# Side-chain preferences of a minibinder against a DUF1566 protein

The target was a DUF1566 domain-containing protein from Betaproteobacteria, possibly represented here by a single domain.

Target sequence: MGTLIKLLVVVAVAFGGWKIWQHKHKAVAHTFEVHGGEAYDAATNLTWKRCQVGQTYTGSGCEGGEPGYKWDVAQRTGDSTWRVPTEKEMATLIDPDKVDKGISPAIDNTVFPRIAISTPPFWTSSHSSGASAWYARFNKGSEGMGSEPGMYRQTEWNDYGVILVRDGR

The starting minibinder, of 76 residues: LEKRDFPAGDQAEVDRLLAIMRPQKEPYKKSKKANGGKNGTLDDAQLDTLDAATDRAMKYYSKAELNGYFAELEAE

The two are predicted to dock like this:
Amino acid sequence: MGTLIKLLVVVAVAFGGWKIWQHKHKAVAHTFEVHGGEAYDAATNLTWKRCQVGQTYTGSGCEGGEPGYKWDVAQRTGDSTWRVPTEKEMATLIDPDKVDKGISPAIDNTVFPRIAISTPPFWTSSHSSGASAWYARFNKGSEGMGSEPGMYRQTEWNDYGVILVRDGR
Amino acid sequence: LEKRDFPAGDQAEVDRLLAIMRPQKEPYKKSKKANGGKNGTLDDAQLDTLDAATDRAMKYYSKAELNGYFAELEAE
């Protein structure tokens, strides 16, 4: 098996995996209604905080750091109104057209104005098994699991950010 | 991890599970160092190994106790 043939097979498998992921997470035609530091998404009936935990909405953007939390701590960053999104909910924020075009971050930067190419991944509330959980990357990854933005699992030992959500308007 | 008085067979199983979980700190810390000290990675096989042992270890320790153990391993 020649080097070129092996390279073509690897590319085909990676491309096939990306297409399957995209098919499973079909594009959601978002219609965000932005209200200050919050954005209601009629397509999912969810309201998102536009600034990640640790930041404050200022009227023109998000101010603050990009703090990370181990998974168990991340689950406690919400309150009686705001919660950590599930894997399925978080997946709706990934913009498949941006992924296809190689644009990072693969999220609506108008709605989430502080999420940048350097912004760390985000935890979900979805536990995988043992000591691992699901997280979202909006940027091309360097962490050894897939190269594209998407939903992945990793050890709960990592420090990732949190975007909070609530049901309804 | 806090020591407990386990029956002899259970102590052997606990020792076996800890011997599976403990070595995972080294590849995690190595990858974390390679990533500028921010976060490490375990590949799918390593995650499967760690997760299976962790699930079984929850027969003997709470998840909170195991999280404390993992934090101690990371600090080493």

The site consisted mainly of two target segments. One, H127 to S132, was rich in small residues with accessible backbone. The other, R153 to Y160, presented the charge of R153 and the aromatic ring of W157.

All structures and outcomes described here were computed, not measured. Each trial mutated the running best, and mutations were carried forward only where stated.

## Helix contacts and the connecting loop

Trial 1 combined Y to M at position 28 with D to Q at position 55, and the predicted change in binding was a large decrease. In the binder's first helix, Y28 had rested against target T155 and W157 and hydrogen-bonded to N158. In its second, D55 had bonded to the backbone of target G130. The variant could not be placed reliably, leaving each mutation's share unresolved.

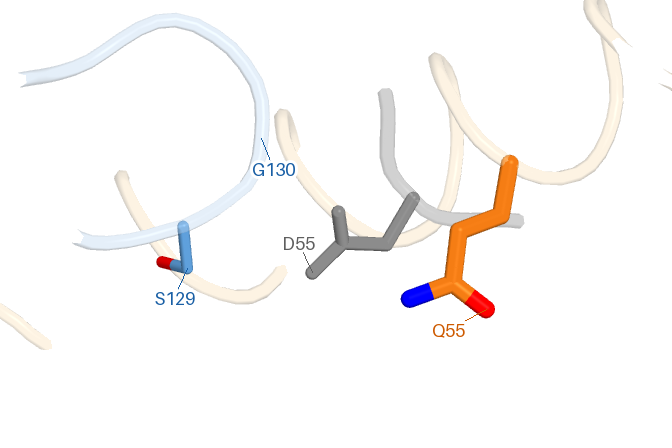
D to Q at position 55, overlaid on the earlier pose, with the old side chain gray, the new one orange, and target S129 and G130 blue. The close-ups each come from a single predicted structure, whose polar contacts are dashed; the discussion ignores those that don't recur across predictions.

Under trial 2's L to W at position 42 and E to Y at position 74, predicted affinity went down. Loop residue 42 kept its backbone bond to target Q154 but traded contact with W157 for T155. In the third helix, residue 74 went from grazing target K70 to grazing W157. The larger rings apparently compensated poorly for leucine's contact, although neither was tested alone.

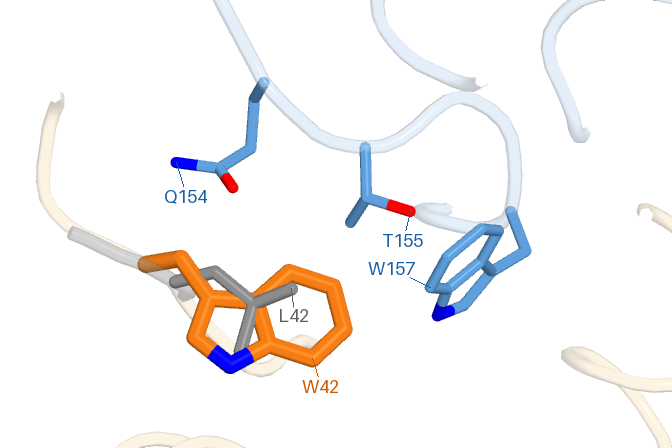
L to W at position 42, with target Q154, T155 and W157.

Bearing L to F at position 47, the trial 3 binder was predicted to bind far less strongly. This second-helix leucine had fitted against target R153, Q154 and T155. Phenylalanine reached S132 instead of T155, and the pose shifted, breaking the original backbone bonds of binder G40 and L42. The ring was probably too bulky for this space.

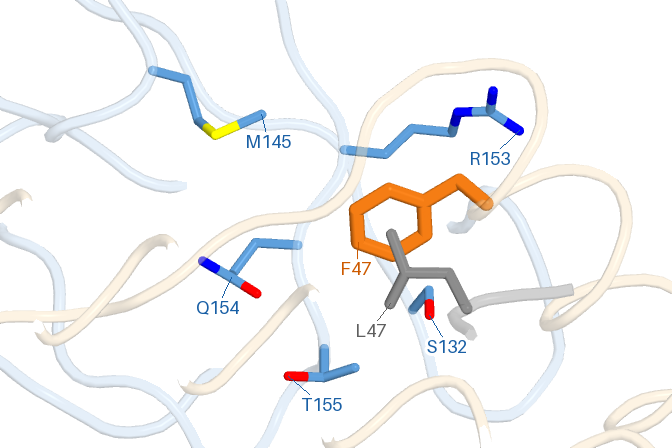
L to F at position 47, with target S132, R153, Q154 and T155.

Following K to Q at position 38 and K to R at position 63 in trial 4, the modelled complex was much less stable. Binder K38, in the loop, had made no lasting contact, whereas third-helix K63 had bonded to target H127 and G130 and paired with E156. No dependable pose emerged. Arginine's broader head may have fitted badly despite keeping the charge, but an effect of position 38 could not be excluded.

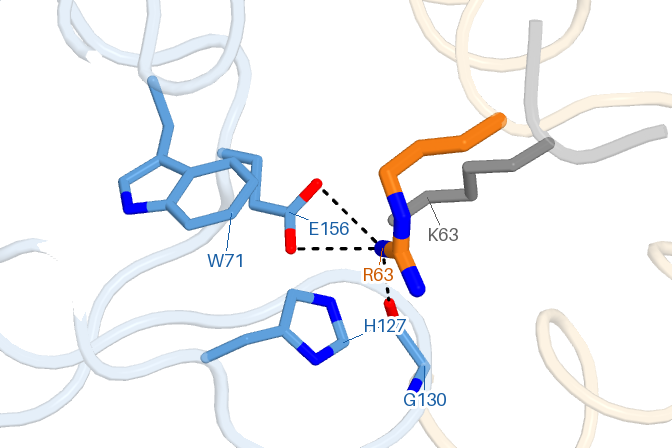
K to R at position 63, with target H127, G130 and E156.

## Target W157 and the loop around G130

For K to M at position 25, in trial 5, the predicted change in binding was an increase. The first-helix lysine had lacked a steady partner, while methionine lay against target W157. Its flexible, nonpolar chain plausibly suited the indole ring. Binder Y28 also gained a hydrogen bond to W157, although binder K63 lost its bond to target H127. This variant became the running best.

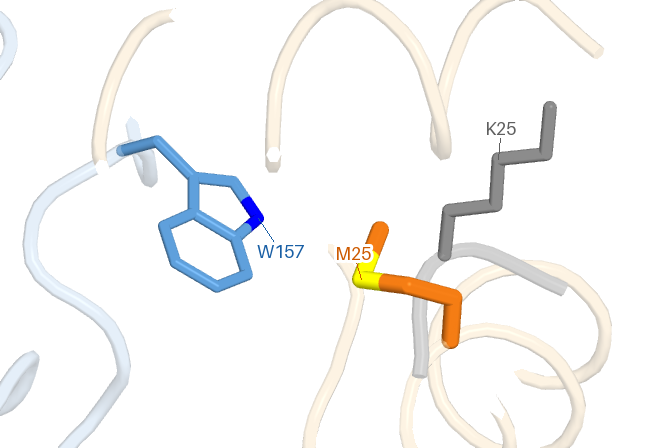
K to M at position 25, with target W157.

Under D to N at position 55, in trial 6, predicted affinity held about steady. Asparagine retained the bond to the target's G130 backbone and added one to S129. The addition brought no clear benefit, perhaps because surface hydrogen bonds largely replace bonds to water.

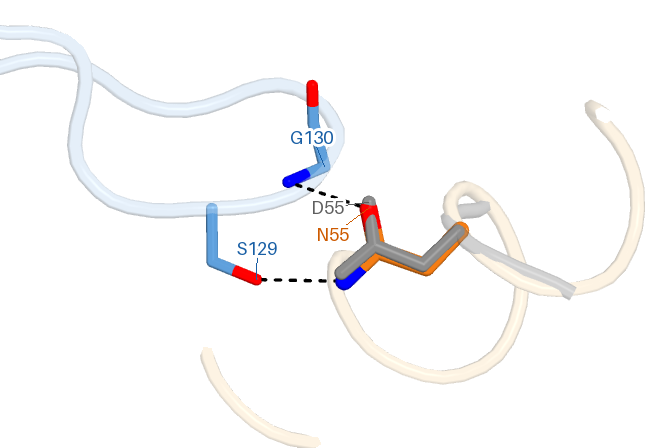
D to N at position 55, with target S129 and G130.

Bearing both P to N at position 27 and D to N at position 55, the trial 7 binder was expected to bind more strongly. N55 again bonded to target S129 and G130. Residue 27 had no persistent target contact in either form, but neighbouring Y28 regained target T155 and now bonded to the W157 backbone. Since N55 alone had changed little, replacing proline probably mattered, alone or jointly, perhaps by relaxing the first helix. Both mutations were carried forward.

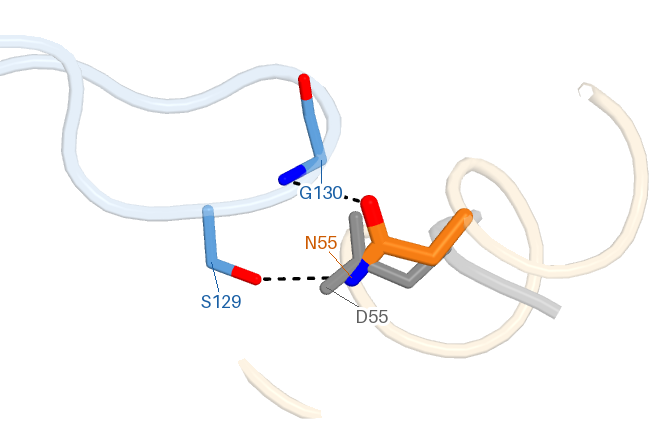
D to N at position 55 in the double mutant, beside target S129 and G130.

## The loop between the first two helices

Following N to R at position 39 and G to L at position 40 in trial 8, the computed complex was less stable. Binder N39 had lain along target N158, D159 and Y160, bonding to the D159 backbone. Arginine instead formed a salt bridge with target E143. Leucine reached target G144, M145 and Q154, while the backbone bond to N158 passed from residue 40 to 39. Binder Y28 lost its own bond to N158. The new contacts seemingly did not repay this rearrangement.

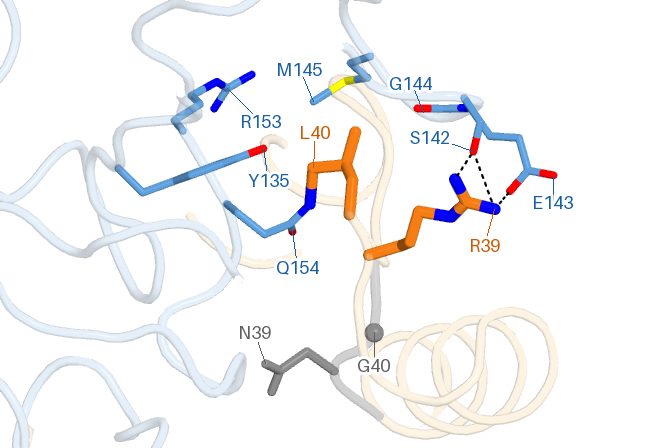
N to R at position 39 and G to L at position 40, with the old binder overlaid on the new pose near target E143, G144, M145 and Q154.

Trial 9 paired D to N at position 5 with T to I at position 41, and predicted binding was essentially unchanged. Residue 5 engaged the target neither before nor after. Threonine 41 had only brushed target Q154, whereas isoleucine met G144. Losses elsewhere, including binder L50's contact with target A131, may have offset this.

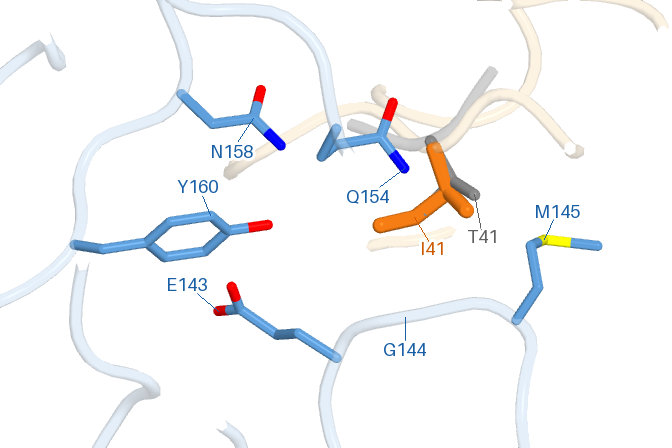
T to I at position 41, with target E143, G144, M145 and Q154.

Under D to N at position 43, in trial 10, computed affinity stayed roughly level. The loop aspartate had no regular partner, and asparagine merely skimmed target M145. Binder E74 lost its salt bridge to target K70 without evident net cost.

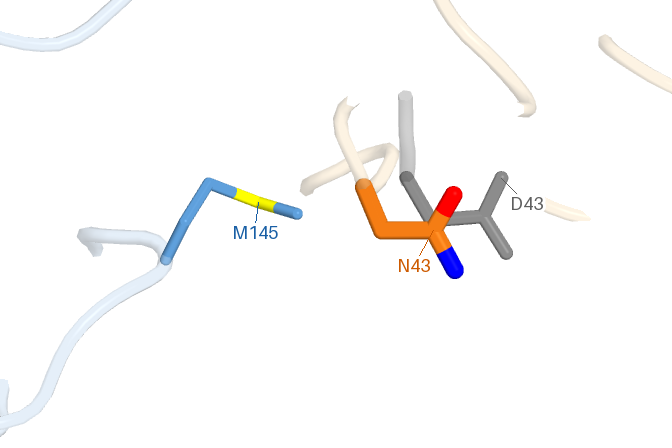
D to N at position 43, with target M145.

## The helices facing target G130 and R153 to N158

Bearing Y to Q at position 28 and K to A at position 63, the trial 11 binder was predicted to bind far more weakly. Glutamine hydrogen-bonded to target T155 and N158 but gave up tyrosine's contact with W157. Alanine could supply neither lysine's bond to target G130 nor its salt bridge with E156. The loss of the ring, the charge or both could have been responsible.

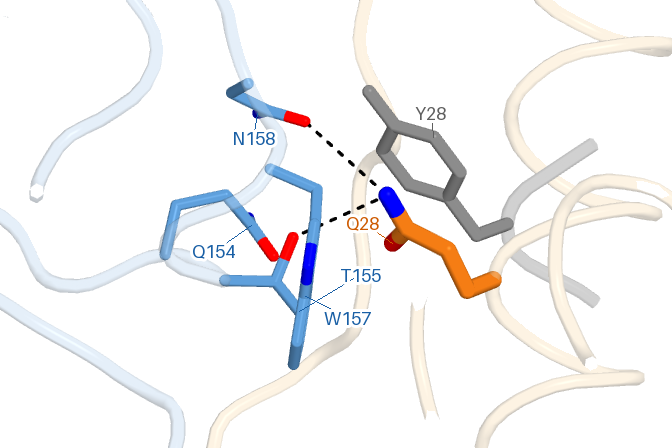
Y to Q at position 28, with target T155, W157 and N158.

Following Q to R at position 24 and D to E at position 44 in trial 12, the modelled complex was about equally stable. First-helix residue 24 remained at the fringe of target W157. In the second helix, glutamate preserved the salt bridge to target R153, though a backbone bond to it disappeared. Retaining the charge appeared sufficient.

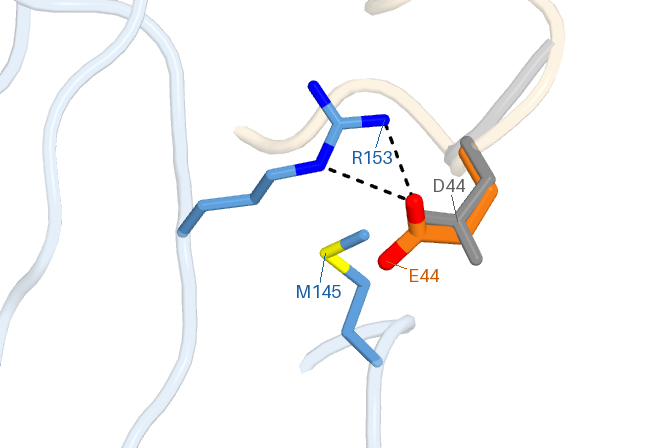
D to E at position 44, with target M145 and R153.

For trial 13's D to L at position 48 and D to Q at position 51, the prediction was a large decrease in binding. Both second-helix aspartates had paired with target R153, and D51 had also hydrogen-bonded to target A131 and S132. The variant's placement was uncertain, but removing two negative charges beside the arginine was a likely cause.

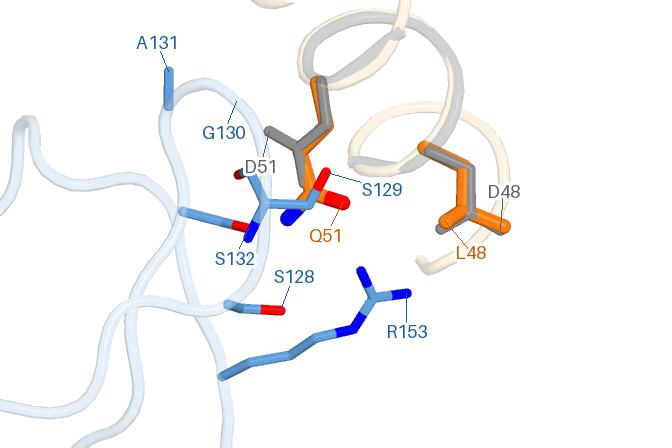
D to L at position 48 and D to Q at position 51, overlaid on the earlier pose near target A131, S132 and R153.

Under T to P at position 54, in trial 14, predicted affinity fell sharply. The residue's contact moved from target G130 to A131, hardly enough to explain the result. Proline lacks a backbone amide hydrogen and may have distorted the second helix.

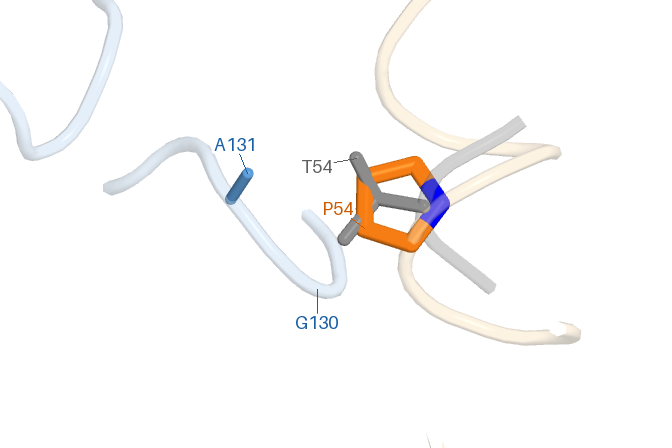
T to P at position 54, with target G130 and A131.

Bearing L to Q at position 47, the trial 15 binder was expected to bind much less strongly. Glutamine stayed against target R153, reached S132 and bonded to the T155 backbone, but lost leucine's packing with Q154 and T155. Together with the phenylalanine result, this suggested a need for both moderate size and nonpolar character.

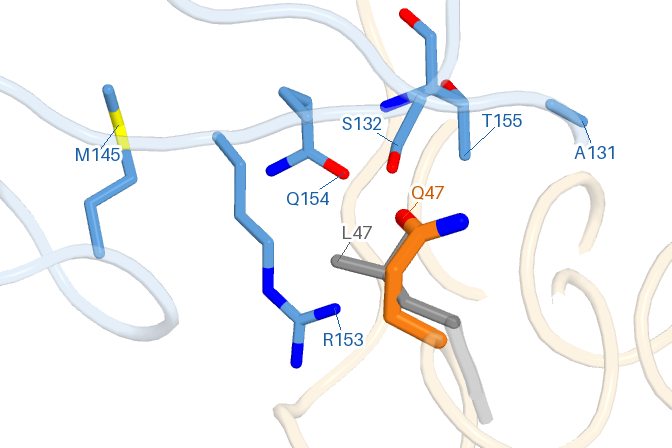
L to Q at position 47, with target S132, R153, Q154 and T155.

## The interface as a whole

The best design came from trial 7 and carried K to M at position 25, P to N at position 27 and D to N at position 55. It was predicted to bind far better than the start, with a confidently modelled interface.

Final sequence: LEKRDFPAGDQAEVDRLLAIMRPQMENYKKSKKANGGKNGTLDDAQLDTLDAATNRAMKYYSKAELNGYFAELEAE

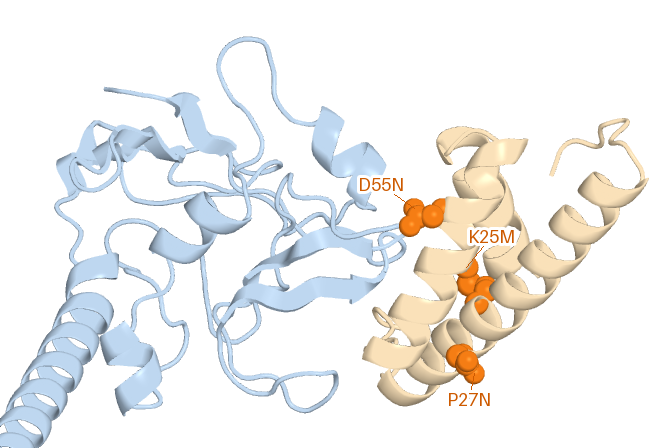
The final complex, with the target pale blue, the binder pale orange and the side chains that differ from the start as orange spheres.

The predictions favored nonpolar cover for target W157, supplied by binder M25 and Y28 alongside L50 and F70. Around target R153, they favored leucine at binder position 47 and acidic side chains at 44, 48 and 51, with either acid tolerated at 44. They also supported keeping lysine at 63 opposite target E156, and the compact N39 and G40 near target N158, although the evidence for these, Y28 and the acids came from paired mutations. Position 55 accepted aspartate or asparagine, and peripheral positions 5, 24, 41 and 43 tolerated the changes tried. The predictions argued against proline at helical position 54 and probably 27, against an aromatic or polar residue at 47, and against new contacts that displaced the loop's existing ones.